The starting design is a helical minibinder of 86 residues, set against a bacterial protein of the GIY-YIG nuclease family.

Target: MTPATPPEGLRRALAHAGLEAALPGPGDLDLLPGTAGAYALILNLEHGVRVDRPPSAAGTLPEGWYVYAGSARGPGGIRARLARHFRTEKRPHWHIDQLTCAPGVRLWGSPAPDIRECDLVAKMSRLESFRTALPGFGSSDCRTCKGHLLVWEAKAGPSAAVRGI

Starting design: MAISEEKRKKFLSLLMIALEEDDEKDVKKLHDYVETLSKEERKELAKEVEKIKNNYLKEESGHMEPDGVPFYKEFFDNLLERLKKD

This is the structural model for those sequences.
């Protein structure tokens, strides 16, 4: 069987939120920009993952498809940050490392250099197929978002349906 | 006196790798390159690294484990010490 790849419904939902449908993985780093900006990290959790840190955003994530919104403003920009996220063996200095170092996780990245991180989350959160996975996770810098880790769930009907329509 | 753009870009590339790859080999390559630079070139880079350090810690600390801020602060302070030595 072929390893899991992002479902077409997820790709369409990301595109509706302003992200590119092509999702570079670990073998595709040269397709990612070296500029600063926001990005989406797409995660497929093959197994459930317990998240303990920060304590204010702790919980258990079942297997499934998740999207984490972040920003890269250091040297090497989005490409360098996503390259680090794509490595599964590293010292876990970041809260997101609980997920990117999880056994069986598979990862893709989508640059969003022209969108603010919080605005990216807001765009995805308006879609019925996304909901907050862990309230408060990744959103310490944000006053409006419930969390910057979203779970994607396939829905009956259009994959890009907006909430309340 | 001023560091050339070519040397500045090489330094920043090595810094990026050492910062994001989390490999002692890459930190050594960065430090070795710093040793090839003049005192004046190192002082100029130190000003830029101070700005990079402050922005990095400000923007990223909310996403780090408790050991993360000290880890990256030590990384930058160690680099700055080498850049500023006589």
């Amino acid at each position: 069987m072929t390893p899991a790849t992002p479902p077409e419904g997820l790709r369409r939902a990301l595109a509706h939120a302003g992200l590119e449908a092509a999702l570079p993985g670990p073998g595709d780093l040269d397709l990612l920009p070296g500029t600063a900006g926001a990005y989406a990290l797409i995660l497929n959790l093959e197994h459930g993952v317990r998240v303990d840190r920060p304590p204010s955003a702790a919980g258990t994530l079942p297997e499934g498809w998740y999207v984490y919104a972040g920003s890269a403003r250091g040297p090497g920009g989005i490409r360098a940050r996503l390259a680090r996220h794509f490595r599964t063996e590293k010292r876990p200095h970041w809260h997101i490392d609980q997920l990117t170092c999880a056994p069986g996780v598979r990862l893709w990245g989508s640059p969003a250099p022209d969108i603010r991180e919080c605005d990216l989350v807001a765009k995805m959160s308006r879609l019925e197929s996304f909901r907050t996975a862990l309230p408060g996770f990744g959103s310490s810098d944000c006053r409006t978002c419930k969390g910057h880790l979203l779970v994607w769930e396939a829905k009956a009907g259009p994959s890009a349906a907006v909430r309340g329509i | 006196m001023a560091i050339s753009e070519e040397k500045r870009k090489k330094f920043l590339s090595l810094l990026m790798i050492a910062l994001e790859e989390d490999d002692e080999k890459d930190v050594k390559k960065l430090h070795d390159y710093v040793e090839t630079l003049s005192k004046e070139e190192r002082k100029e880079l130190a000003k830029e690294v101070e700005k990079i350090k402050n922005n990095y810690l400000k923007e990223e600390s909310g996403h780090m484990e408790p050991d993360g801020v000290p880890f990256y602060k030590e990384f930058f302070d160690n680099l700055l010490e080498r850049l500023k030595k006589d």

The binder's first helix lies across target P75 and A80, with nearby acidic residues reaching target R81, R87 and R91. Its third and fourth helices, and the loop between them, meet target H93, W94 and H95. All structures and binding effects here come from computer prediction rather than measurement. Each step makes substitutions in the best design so far and is compared with it.

## Step 1

Binder L15 and L19 rest on target P75, while Y56 and E60 touch target W94 and E60 pairs with target R81. Does predicted binding survive L15P+L19F+Y56E+E60L intact?

No, it weakens sharply, and no reliable bound arrangement emerges. Proline may disrupt the first helix, and leucine cannot keep the salt bridge, but no single cause is isolated.

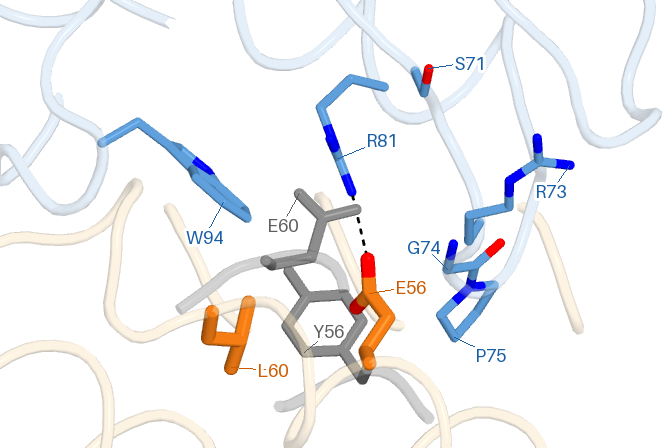
Y56E and E60L near target R81 and W94, with old side chains gray, new ones orange and target residues blue. Each close-up shows one of several predicted models, with close polar atoms joined by dashes; the discussion ignores those that don't recur across predictions.

## Step 2

Binder H63 touches target W94 and G138 and bonds backbone to backbone with target H95; G68 grazes target H93. Which is predicted to bind more strongly, H63N+G68A or the starting design?

The variant appears stronger, and both substitutions carry forward. N63 keeps the backbone pairing and adds hydrogen bonds to target H95 and S140, while A68 settles against target H93. A compact amide may suit this polar site, and alanine may steady the fourth helix.

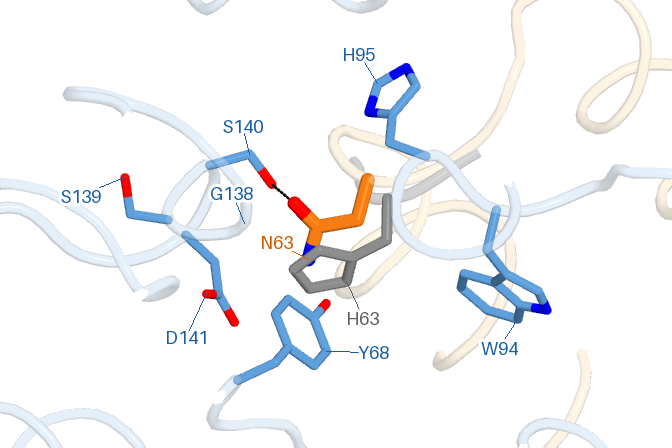
H63N beside target H95, G138 and S140.

## Step 3

Binder N63 now bonds to target H95 and S140. Is N63H expected to improve, impair or maintain binding?

It likely impairs binding severely. Histidine keeps the bonds to target H95 but loses S140, and binder I52 leaves target P75. Since A68 remains, asparagine itself matters here, perhaps because a ring fits less well.

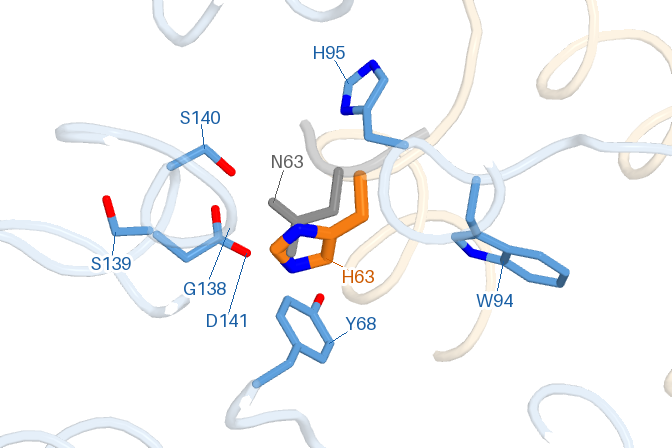
N63H beside target H95, G138 and S140.

## Step 4

Binder L12 grazes target P75 and I52 rests on it; N63 bonds to target H95 and S140, and Y72 to target H93. With L12Q+I52L+N63I+Y72S, would predicted binding suffer?

Yes, greatly. I63 cannot bond to target S140, S72 hardly reaches target H93, and binder L15 and L19 lose target P75. The damage may be shared across both ends of the interface.

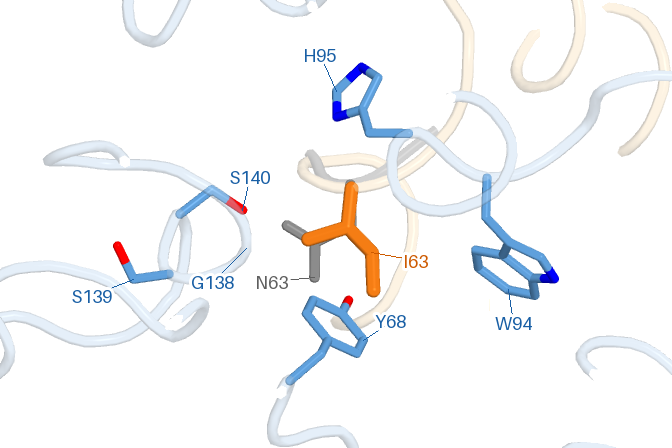
N63I among target W94, H95 and S140.

## Step 5

Binder E21, on the first helix, only brushes target R87, while N63 bonds to target H95 and S140. Does predicted binding come through E21F+N63H intact?

No, it weakens. F21 spreads over target A83, R84 and R87, but H63 again lacks the bond to target S140. The contacts do not explain why the drop is smaller than with N63H alone.

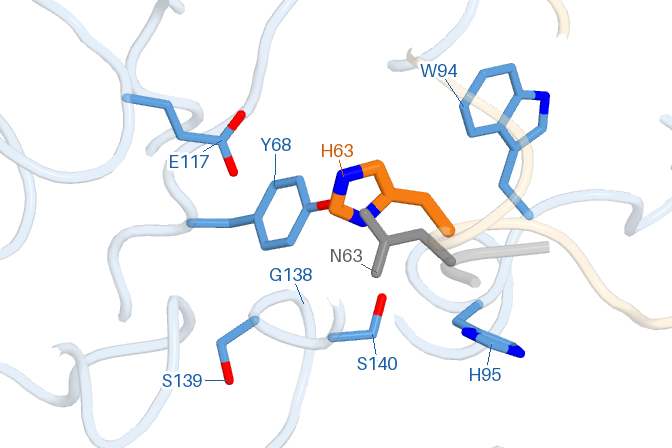
N63H near target W94, H95 and G138.

## Step 6

Binder E21 again starts out skimming target R87. Which ranks higher in predicted binding, E21F alone or the best design so far?

The best design so far does. F21 covers target A83, R84 and R87, but binder E20 loses its backbone hydrogen bond to R87. Extra contact is not enough, and this arginine-rich surface probably prefers an acidic neighbour.

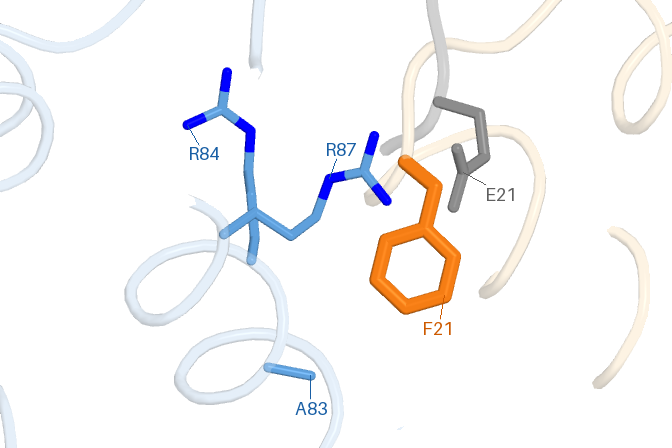
E21F against target A83, R84 and R87.

## Step 7

Binder E60 forms a salt bridge with target R81, and E65, in the loop, with target R53. Should E60D+E65Y improve, impair or maintain modelled binding?

It likely impairs it. The shorter D60 pairs with target R73 instead. Y65 lies broadly along target P92 through H95 but has no charge to offer R53. Either lost pairing could be responsible.

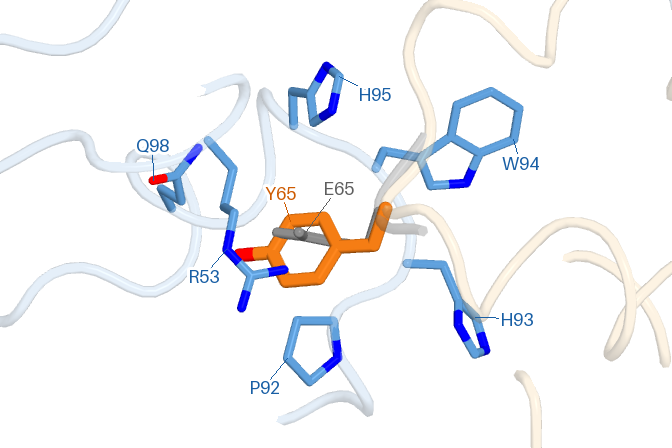
E65Y beside target R53, H93 and Q98.

## Step 8

On the binder's first helix, L12 brushes target P75 and L19 sits against it. If L12S+L19Y were made, would predicted binding suffer?

Yes, badly. S12 has no stable target contact, although Y19 still touches P75. The contacts explain little; losing the leucines may disturb the binder's own hydrophobic packing.

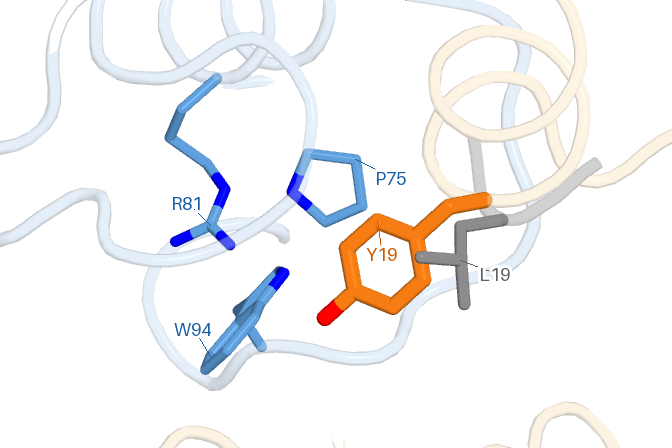
L19Y near target P75, R81 and W94.

## Step 9

Binder E65 pairs with target R53, and A68 touches target H93. Does E65N+A68F leave predicted binding intact?

No, it falls. N65 bonds to the backbone of target P92 but gives up the salt bridge. F68 reaches target R91, P92 and H93, while binder N63 loses target S140. Lost charge, added bulk or both may be to blame.

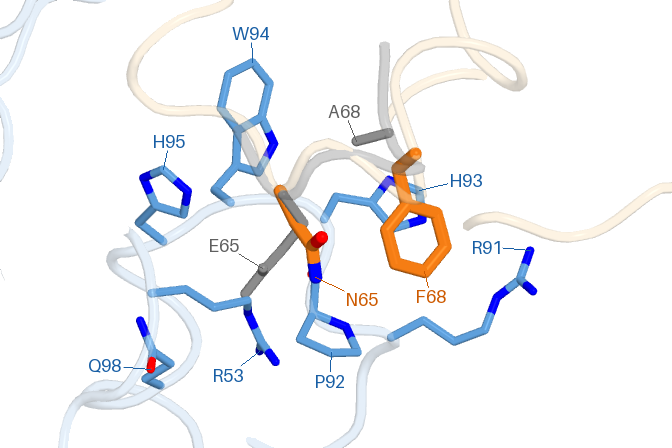
E65N and A68F around target R53, P92 and H93.

## Step 10

Binder E59, on the third helix, has only a glancing contact with target D141. Which should bind more strongly in the model, E59V or the best design so far?

Neither; they look equivalent, and the substitution is not kept. Valine is just as peripheral, which suggests that this position contributes little in this setting.

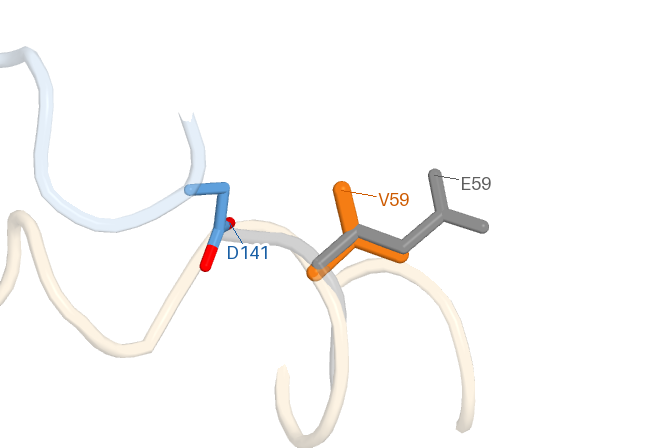
E59V near target D141.

## Step 11

Binder Y56 rests on target W94, G62 skims target H95 and S140, and E60 and E65 pair with target R81 and R53. Is Y56F+E60R+G62F+E65Q predicted to improve, impair or maintain binding?

It likely impairs it heavily, leaving no trustworthy complex to inspect. Plausibly, removing both acids, placing arginine near target arginines and crowding position 62 combine to spoil the fit.

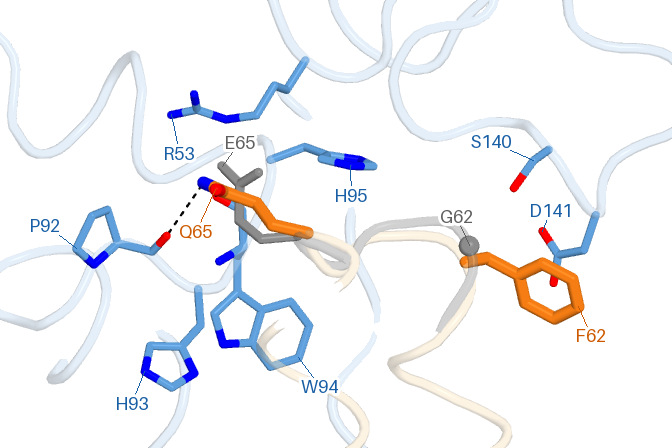
E65Q and G62F near target R53, H95 and S140.

## Step 12

Binder M16, on the first helix, lies against target P75, G76 and A80. Would M16G hurt predicted binding?

No, it actually improves it, and G16 carries forward. Glycine hardly touches those residues, but binder E20 now rests on target A80 and R81, and E21 gains a backbone hydrogen bond to target R87. Removing the side chain may let the helix sit closer. Binder N63 loses its bond to target S140, so that bond appears dispensable.

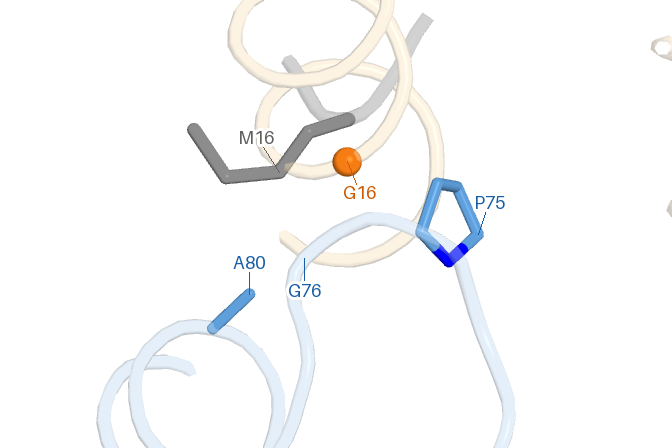
M16G facing target P75, G76 and A80.

## Step 13

Binder L15 touches target P75, and E59 lies near the like charge of target D141. F71 and Y72 rest on target H93, with Y72 also bonding to target W94. Does predicted binding survive L15S+E59V+F71Y+Y72F?

Yes, and it improves, so all four carry forward. S15 still meets target P75, V59 touches target R73, Y71 stays on target H93, and F72 lies against H93 and W94. Binder D22 gains a salt bridge with target R84. Less repulsion and preserved aromatic packing may help, but no substitution earns sole credit, and E59V was neutral earlier.

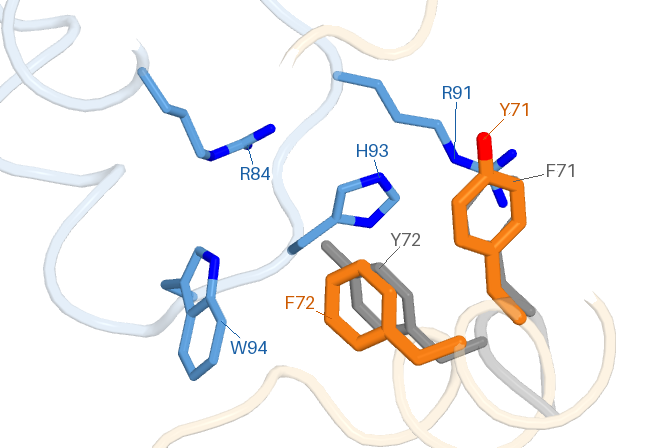
Y72F and F71Y beside target H93 and W94.

## Step 14

Binder L12 now bonds backbone to backbone with target G76, and L19 touches target P75. Y71 and F72 cover target H93, with F72 also on W94. How does L12A+L19F+Y71K+F72L rank against the best design so far in predicted binding?

It ranks far lower. A12 and F19 keep the old contacts, but K71 puts positive charge near target R91, and L72 has no lasting hold on the target. Losing both rings is a plausible cause, though the leucine replacements may contribute.

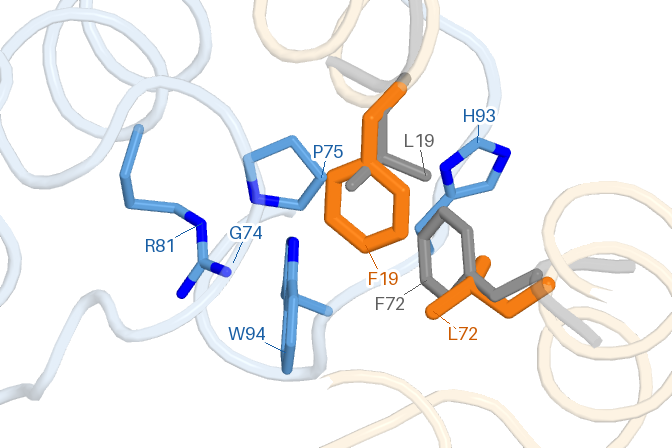
L19F and F72L near target P75, H93 and W94.

## Step 15

Binder E65 pairs with target R53 and bonds backbone to backbone with target H93. Is E65D expected to improve, impair or maintain binding?

It likely maintains it, and E65 stays. Aspartate preserves both interactions, suggesting that charge matters more than length here.

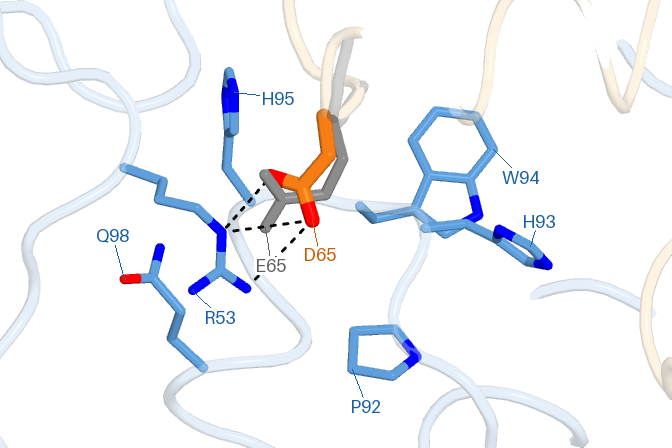
E65D beside target R53 and H93.

## Step 16

Binder E60 pairs with target R81, bonds to the backbone of target R73, and touches R73 and W94. With E60W, would predicted binding suffer?

Yes, it would. Tryptophan still touches target R73 and W94 but loses both the salt bridge and the hydrogen bond. Packing alone apparently cannot replace glutamate's polar interactions.

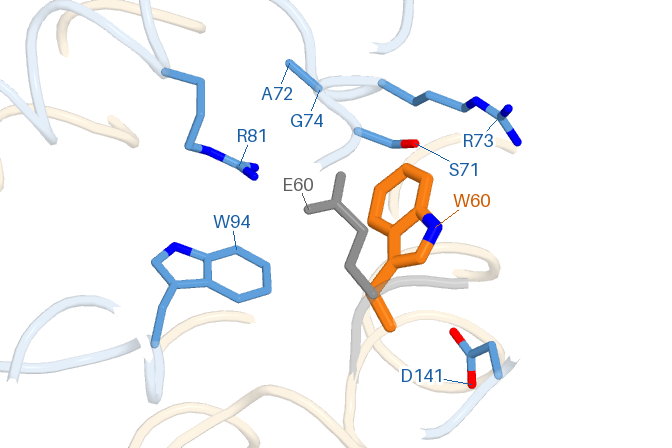
E60W among target R73, R81 and W94.

## The resulting design

The best design overall comes from step 13 and carries L15S+M16G+E59V+H63N+G68A+F71Y+Y72F. It is predicted to bind far better than the start, with a confidently modelled interface.

Final design: MAISEEKRKKFLSLSGIALEEDDEKDVKKLHDYVETLSKEERKELAKEVEKIKNNYLKVESGNMEPDAVPYFKEFFDNLLERLKKD

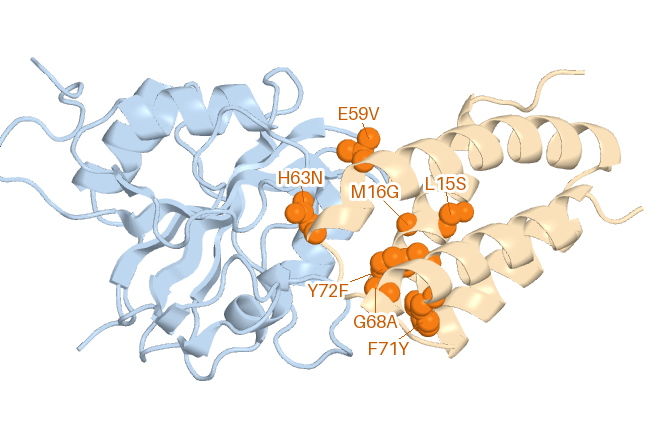
The whole final complex, with the target pale blue, the binder pale orange and side chains that differ from the start as orange spheres.

## What this target wants

The predictions favor acidic side chains facing the target's arginines: binder E20, E21 and D22 toward R81, R84 and R87, E60 toward R81, and glutamate or aspartate at 65 toward R53.

Along target H93, W94 and H95, they favor backbone hydrogen bonds from binder positions 63 to 65, with asparagine at 63. Binder Y56, A68 and aromatic rings at 71 and 72 supply the packing, although these were changed only in combinations. Near target P75 and G76, the predictions favor glycine over methionine at binder position 16, and the best design keeps leucines at 12 and 19.

They argue against trading acids for bulky rings and against histidine at 63. More tentatively, they advise avoiding positive charge near the target's arginines and proline in the first helix. A side chain that touches more of this target does not necessarily improve predicted binding.